# Fitting a minibinder to the helices of a WXG100 protein

The surface this binder covers is built almost entirely from helices, with aliphatic and aromatic side chains lying among polar and charged ones. It belongs to a WXG100 family type VII secretion target, and the sequence used here may be just one domain of that protein. The 94-residue minibinder meets it with β-strands and their connecting loops.

Target sequence: MADTGQRRADHAKGLGGVSSLESARNSVEKIQDNVAQIAARSGVGGDEGQALLKLFRSWTGESQKVVVQISKMINALQENVDSANRLAQENRDLTEVLNSKTSQGVFEALR

Starting binder: SEEERRRRARERAERHAKRLEARGAKVEVRETKSGAVAMLIRLLEENEVRLWLIVFYPSGKVEVLAGAVFRFDPETGKATVEDTEALAEELLSE

A model of the two together, with the target as the first chain:
Amino acid sequence: MADTGQRRADHAKGLGGVSSLESARNSVEKIQDNVAQIAARSGVGGDEGQALLKLFRSWTGESQKVVVQISKMINALQENVDSANRLAQENRDLTEVLNSKTSQGVFEALR
Amino acid sequence: SEEERRRRARERAERHAKRLEARGAKVEVRETKSGAVAMLIRLLEENEVRLWLIVFYPSGKVEVLAGAVFRFDPETGKATVEDTEALAEELLSE
Repeated sequence: MADTGQRRADHAKGLGGVSSLESARNSVEKIQDNVAQIAARSGVGGDEGQALLKLFRSWTGESQKVVVQISKMINALQENVDSANRLAQENRDLTEVLNSKTSQGVFEALR
Repeated sequence: SEEERRRRARERAERHAKRLEARGAKVEVRETKSGAVAMLIRLLEENEVRLWLIVFYPSGKVEVLAGAVFRFDPETGKATVEDTEALAEELLSE
């Protein structure tokens, strides 16, 4: 079991990725809250405010797609970590499992 | 004149939109009744999503109302989100 340290490091790296993604999701949501406050001020301006509100809603809608994809990345990474922990207890191939699901497919979906 | 200022704001926004679309951005442009022209910009790159909402006023003022850059590093598994006017300023200075 000389690789217990490697398994722990790979597990910690996977959990660090989840924490980073959760922080990123929270940051997008905070920006959405700030945008909502700006939109409320702009809405006081009558017809100009209504046109800008449409674009604020569009920006929020696009940013929400990012939030959804981050959530999917978190779920996929957690599944990889769980699978990798079982596999690491049975063999030594943890790193390749973690790398297969976290980046390429999710960003392609944002297209 | 007010009409000329509105036309200049529209032309400026359209010039930036064309340049950004040539780089692969999806750009939505809307003009308000007051003549302000707003742009919603989405630029997708390999590990990066950029979103901006920018307004060009007839006065010549430019305002970034919302901006976020989401980045993911597949080697480390880390992600960052920046709320940044500085990146929008770089984009518009071209």

Every structure and binding effect described here is a computational prediction, with no measurement behind it. Each round makes substitutions in the template, meaning the best design so far, and is compared with it.

## 1. R42F and E48M

Problem: What happens when two charged strand residues in the binder turn hydrophobic, through R42F and E48M?

Solution: The variant underperforms in silico. In the template, binder Arg42 forms a salt bridge with target Glu62, while binder Glu48 has no steady partner. Phenylalanine cannot supply that charge pairing, which may matter, but the variant has no reliable placement and neither substitution is tested alone.

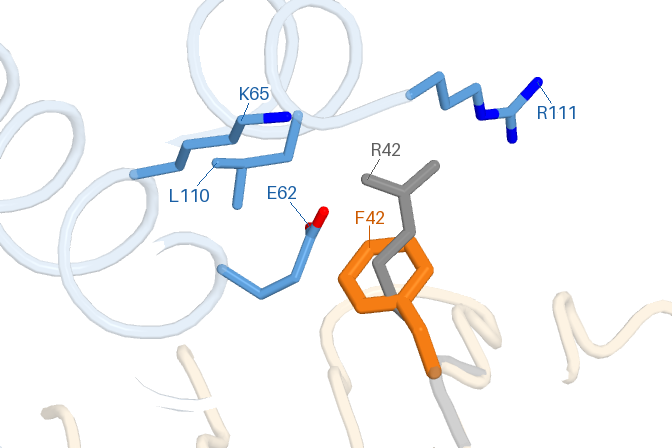
R42F overlaid on the template's pose, with the old side chain gray, the new one orange, and target Glu62, Lys65, Leu110 and Arg111 blue. The close-ups each come from a single predicted structure, whose polar contacts are dashed; the text counts only contacts that most of the models share.

## 2. L53V and F70I

Problem: How do the smaller, β-branched side chains of L53V and F70I fare on strands 3 and 4?

Solution: They give a poorer predicted binder. Binder Leu53 normally rests against target Leu55, Phe56 and Trp59, and binder Phe70 against target Ala24, Val66 and Ile70. Reshaping both patches at once may spoil the fit, though the new pose is too uncertain to tell.

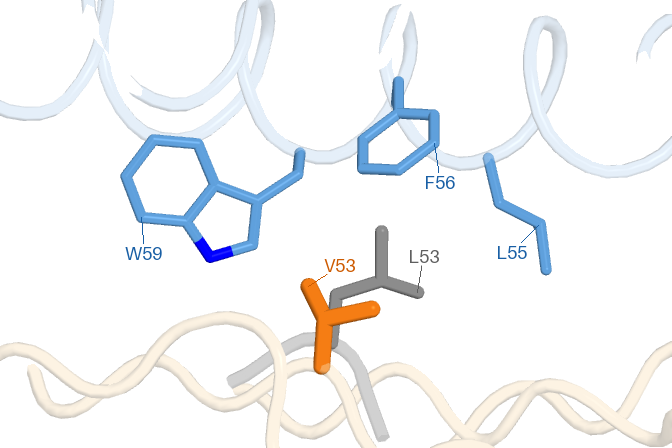
L53V superimposed on the template's pose, beside target Leu55, Phe56 and Trp59.

## 3. F70V and G77T

Problem: What if F70V is paired with G77T on strand 5?

Solution: Predicted binding is about level, and the template stays. Binder Val70 only grazes target Val28 and Val66, while the new threonine settles against target Leu77. That contact might offset the missing ring, but the two effects cannot be separated.

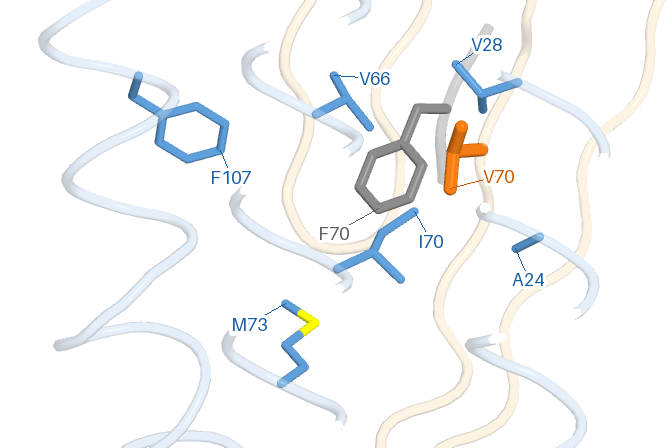
F70V among target Ala24, Val28, Val66, Ile70, Met73 and Phe107.

## 4. E75S and A79Y

Problem: What comes of combining E75S in a loop with A79Y on strand 5?

Solution: The modelled interface deteriorates. Binder Glu75 only brushes target Lys13, but binder Ala79 sits against target Leu21 and makes a backbone hydrogen bond to Ser20. Tyrosine could crowd such a close approach, although no dependable pose confirms this.

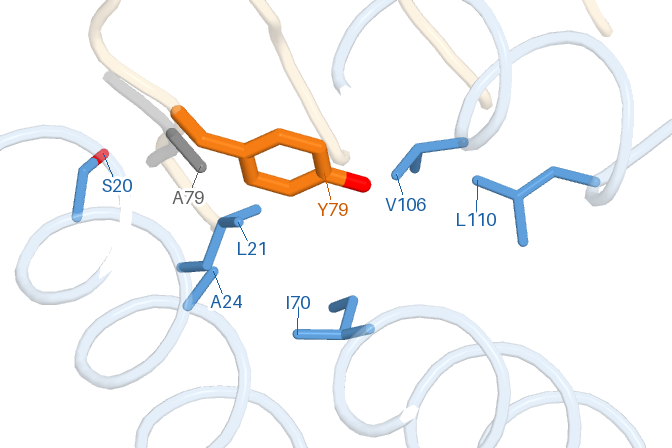
A79Y with target Ser20, Leu21, Ala24 and nearby residues.

## 5. D83L

Problem: How does the binder respond to D83L in the loop after strand 5?

Solution: It underperforms in silico. Binder Asp83 lies against target Ile31, a neighbor that would seem to suit leucine. The variant cannot be placed with confidence, and the contacts do not explain the loss.

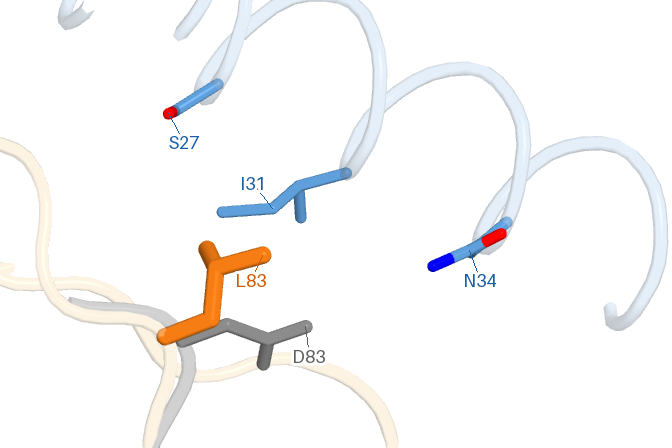
D83L laid over the template's pose, near target Ser27, Ile31 and Asn34.

## 6. E48F and A79V

Problem: What do E48F on strand 3 and A79V on strand 5 do together?

Solution: The result is a poorer predicted binder, with no trustworthy pose. Valine adds bulk where binder Ala79 meets target Ser20 and Leu21. As in round 4, space may be tight, but the accompanying substitution could equally be responsible.

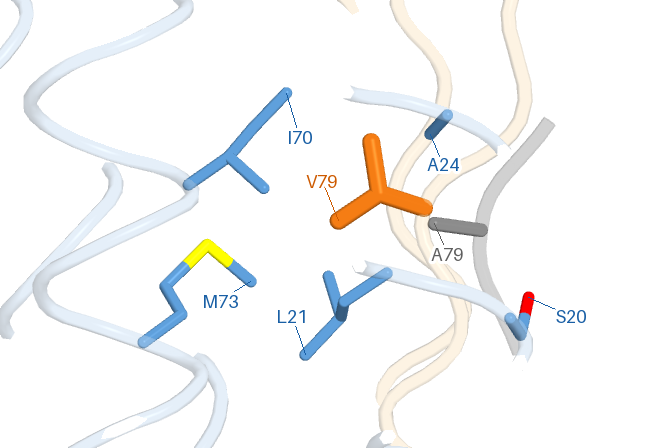
A79V overlaid on the template's pose, with target Ser20, Leu21, Ala24, Ile70 and Met73.

## 7. L53P

Problem: What is the effect of L53P, within strand 3?

Solution: The modelled interface deteriorates. Leucine's packing against target Leu55, Phe56 and Trp59 gives way to an unresolved arrangement. Proline restricts the backbone and lacks the amide hydrogen used in strand pairing, so it plausibly disturbs the sheet itself.

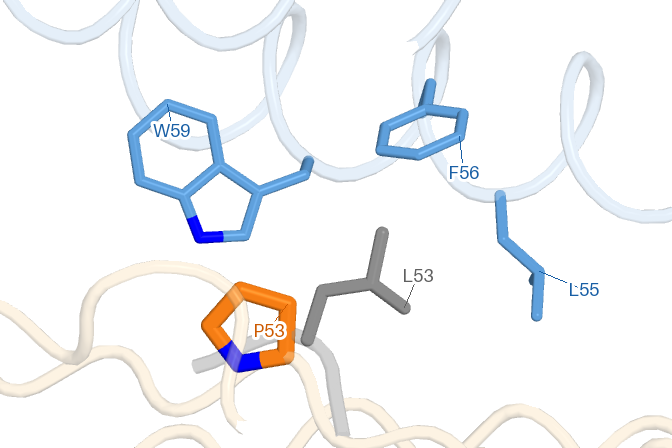
L53P placed in the template's pose, facing target Leu55, Phe56 and Trp59.

## 8. L53M and F70A

Problem: Where do L53M and F70A leave the design?

Solution: It underperforms the template in silico, and its placement is uncertain. Methionine keeps binder position 53 hydrophobic, but alanine can hardly span target Ala24, Val66 and Ile70 as phenylalanine does. Lost packing is a reasonable guess, though methionine's part is unknown.

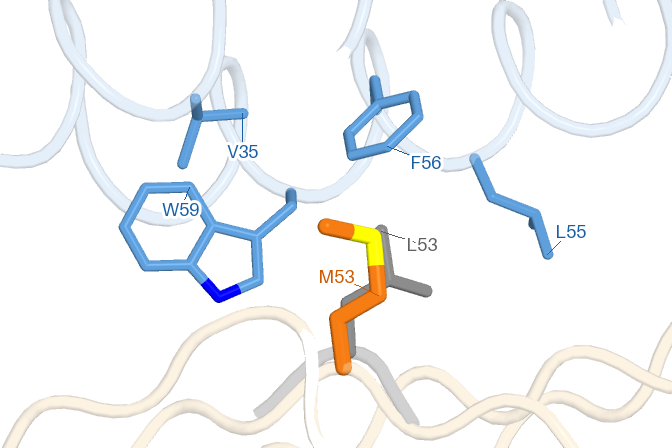
L53M superimposed on the template's pose, with target Val35, Leu55, Phe56 and Trp59.

## 9. T32L

Problem: What follows from T32L, on strand 1?

Solution: This is a far better predicted binder, and it becomes the template. Like threonine, binder Leu32 leans on target Glu48, and its larger nonpolar surface may better suit the carbon stem of that side chain.

The gains also spread. Binder Ser34 adds a backbone hydrogen bond to target Glu48, binder Arg42 hydrogen-bonds to the backbone of target Leu110, and binder Leu44 meets that same leucine. The whole binder may be seated better.

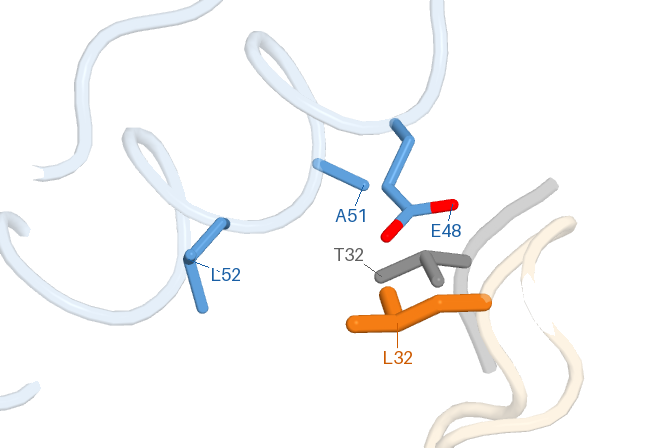
T32L beside target Glu48, Ala51 and Leu52.

## 10. F72L

Problem: With Leu32 carried forward, how does F72L on strand 4 compare?

Solution: The modelled interface deteriorates. Binder Phe72 reaches target Leu21, Met73 and Val106, whereas leucine retains only Met73. The breadth of the ring seems to matter here, beyond simple hydrophobicity.

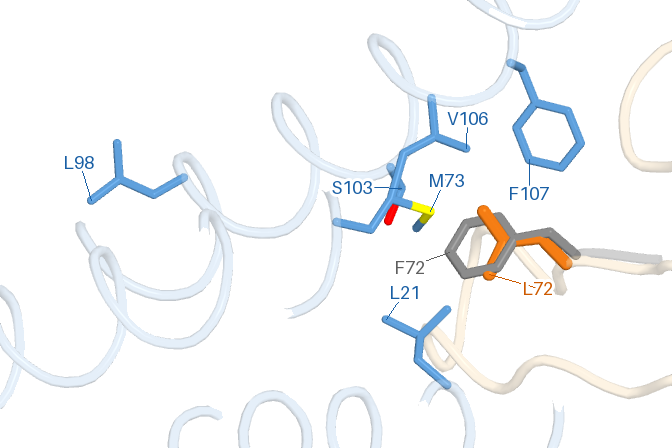
F72L with target residues including Leu21, Met73 and Val106.

## 11. A36S and L44V

Problem: What happens with A36S and L44V, both on strand 2?

Solution: The pair outperforms the template in silico, and both are kept. Binder position 36 has no stable target contact before or after. Binder Val44 preserves leucine's packing against target Leu110 and Arg111, adding Phe107 and a backbone hydrogen bond to Arg111. Binder Leu53 also regains target Trp59. The shorter valine may let the strand approach more closely, but serine could contribute indirectly.

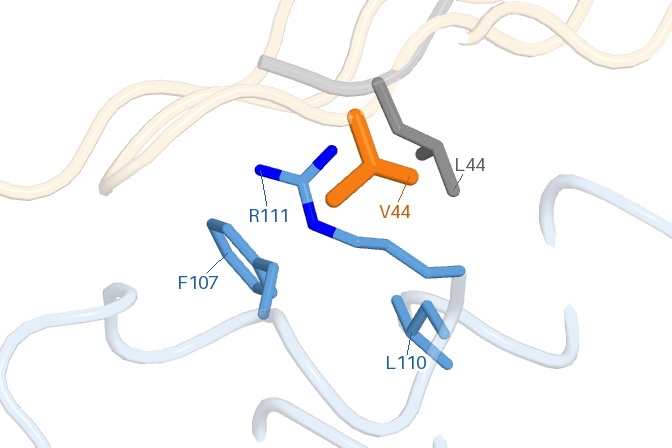
L44V next to target Phe107, Leu110 and Arg111.

## 12. L53V

Problem: What does L53V do alone, in the updated template?

Solution: Predicted binding holds about steady, so Leu53 stays. Valine touches the same target residues, Leu55, Phe56 and Trp59. Elsewhere, binder Glu28 and Arg30 gain contacts while binder Phe70 loses some. This patch apparently accepts a smaller hydrophobic side chain, at least in this background.

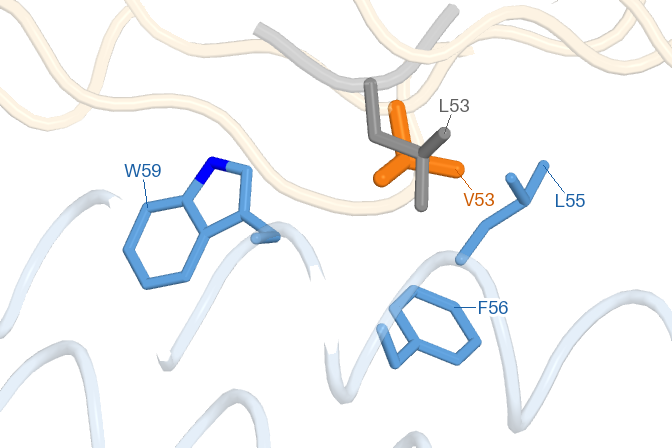
L53V against target Leu55, Phe56 and Trp59.

## 13. W52F and V81N

Problem: How do W52F on strand 3 and V81N on strand 5 fare?

Solution: They make a far poorer predicted binder. Either ring at binder position 52 merely skims target Trp59. Binder Val81, however, covers target Ala24, Ser27 and Val28, and asparagine keeps only Ser27. Binder Phe70 also loses target Val66. A polar amide on this largely nonpolar patch is the likelier cause, though it is not tested alone.

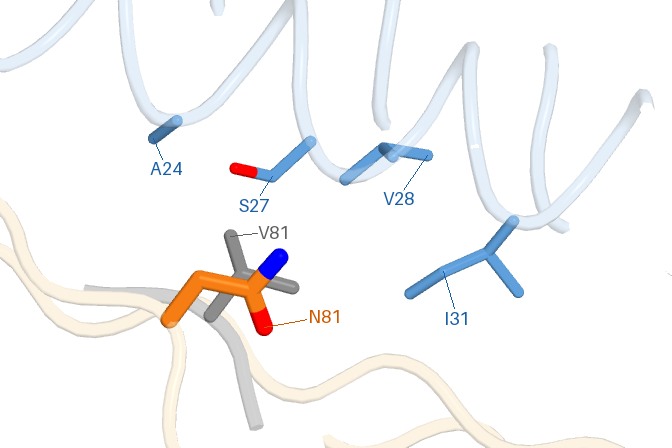
V81N alongside target Ala24, Ser27, Val28 and Ile31.

## 14. V44Q and P74V

Problem: What changes with V44Q and the loop substitution P74V?

Solution: The variant roughly ties in silico and is not adopted. Binder Gln44 gives up valine's contacts with target Phe107, Leu110 and Arg111, and just brushes Gln69. Binder Val74 loses proline's faint contacts, and binder Arg42 its hydrogen bond to target Leu110. The contacts leave unexplained why these losses cost so little.

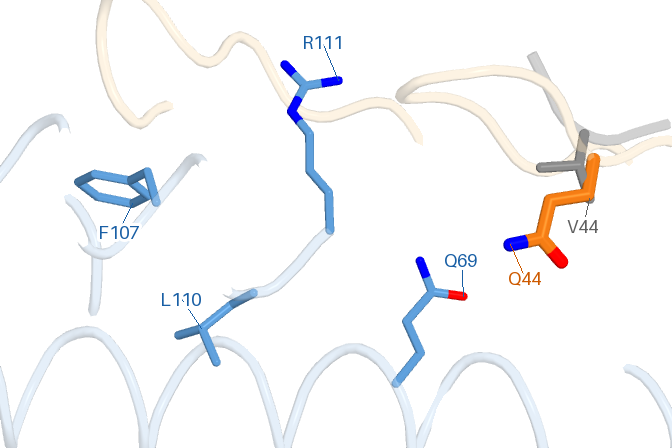
V44Q with target Gln69, Phe107, Leu110 and Arg111.

## 15. L51K and F70D

Problem: What results when L51K and F70D put charges on strands 3 and 4?

Solution: The modelled interface deteriorates sharply, leaving no credible pose. In the template, binder Leu51 contacts target Trp59, Glu62 and Ser63, and binder Phe70 contacts target Ala24, Val66, Ile70 and Phe107. Burying charges means stripping away their water, a cost these surroundings probably cannot repay.

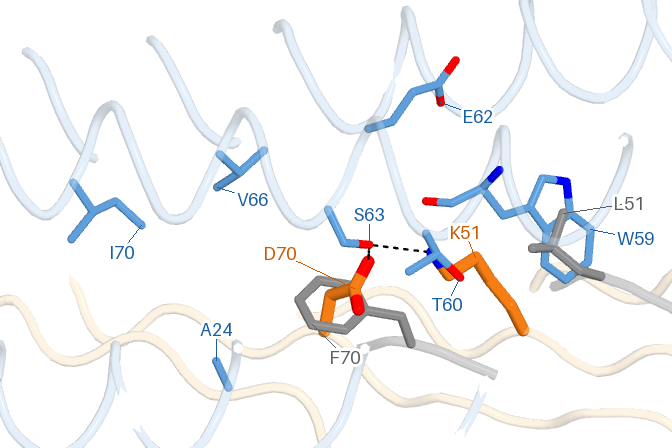
F70D and L51K amid target residues including Ala24, Trp59, Glu62, Val66 and Ile70.

## 16. A38M and L40V

Problem: A38M enlarges one side chain on strand 2 and L40V shrinks another, so what is the net effect?

Solution: The design underperforms by a wide margin in silico. Binder Met38 engages target Leu52 and Leu55, where alanine hardly reaches Leu55. Binder Val40 keeps target Trp59 but loses Ser58. Meanwhile, binder Leu32, Lys33 and Val44 lose their packing against target Leu52, Asp47 and Phe107, respectively. Despite some new contacts, the pair may shift how the sheet sits.

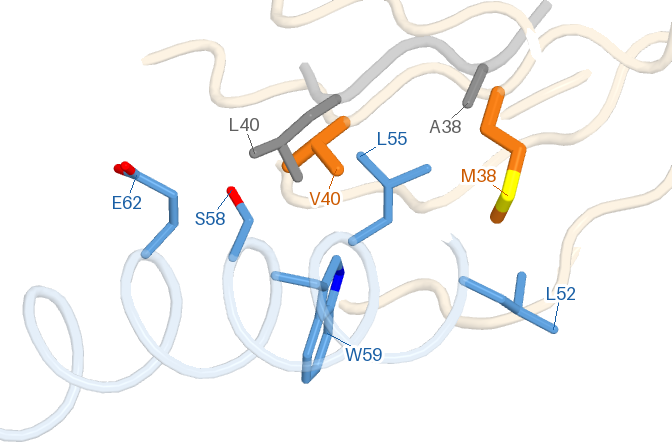
L40V and A38M opposite target Leu52, Leu55, Ser58, Trp59 and Glu62.

## 17. S34D

Problem: How does S34D, in the loop after strand 1, affect the design?

Solution: Predicted binding is essentially unchanged, and Ser34 remains. Serine hydrogen-bonds to target Glu48, whereas aspartate rests against it and brings like charges together. Binder Leu32 and Lys33 lose packing too. These changes look unfavorable and do not account for the tie.

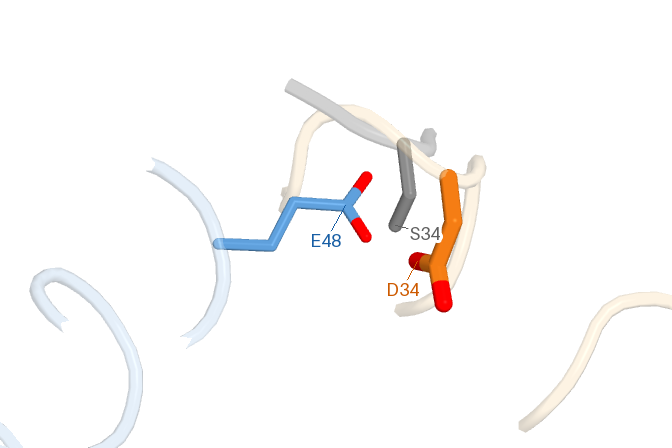
S34D beside target Glu48.

## 18. F70L

Problem: What does F70L do as a lone substitution?

Solution: It yields a poorer predicted binder. Leucine holds on to target Ile70 and Phe107 but drops Ala24 and Val66, and binder Phe72 loses target Leu21, despite gains elsewhere. The ring may bridge this patch better, although the tie in round 3 suggests that its value depends on context.

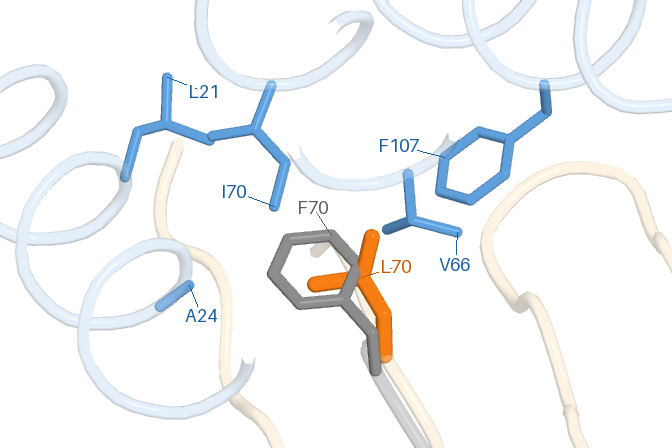
F70L among target Leu21, Ala24, Val66, Ile70 and Phe107.

## 19. K33P and P74Y

Problem: What happens when K33P puts proline into one loop and P74Y removes it from another?

Solution: The modelled interface improves, and both substitutions join the template. Binder Pro33 gives up lysine's salt bridge to target Asp47 but nestles against Asp47 and Glu48. Binder Tyr74 lies against target Ser103 and Phe107, where proline only grazes Leu94 and Thr95. A stiffer loop, added aromatic packing or both could explain the gain.

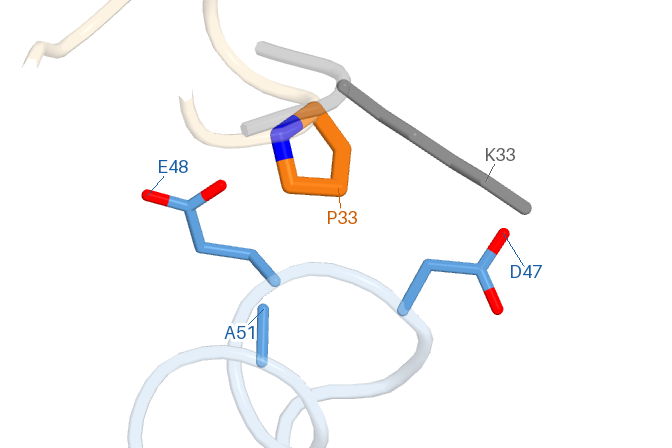
K33P near target Asp47, Glu48 and Ala51.

## What this target wants from a binder

The best design, from round 19, carries T32L, K33P, A36S, L44V and P74Y. It is a far better predicted binder than the start, with a confidently modelled interface.

Final binder: SEEERRRRARERAERHAKRLEARGAKVEVRELPSGSVAMLIRLVEENEVRLWLIVFYPSGKVEVLAGAVFRFDYETGKATVEDTEALAEELLSE

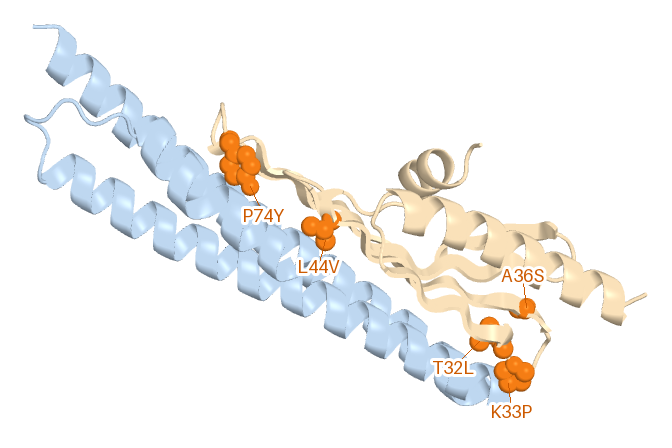
The whole final complex, with the target pale blue, the binder pale orange and the side chains that differ from the start as orange spheres.

The predictions favor a hydrophobic sheet face. Binder Leu40, Leu51 and Leu53 gather around target Trp59, with valine tolerated at position 53. Phenylalanines at binder positions 70 and 72 cover the patch around target Leu21, Met73 and Phe107, while a small Ala79 and a nonpolar Val81 follow the target helix from Ser20 to Val28.

At the edges, leucine at binder position 32, against target Glu48 and Leu52, gives the clearest predicted gain. Pro33 with Tyr74, and Ser36 with Val44, are supported only as pairs.

The predictions disfavor proline at binder position 53 and leucine at 70, 72 or 83. With less certainty, since these substitutions come in pairs, they also argue against charges at 51 and 70, a polar residue at 81, extra bulk at 79, replacing Arg42 with phenylalanine, and shifting bulk from position 40 to 38.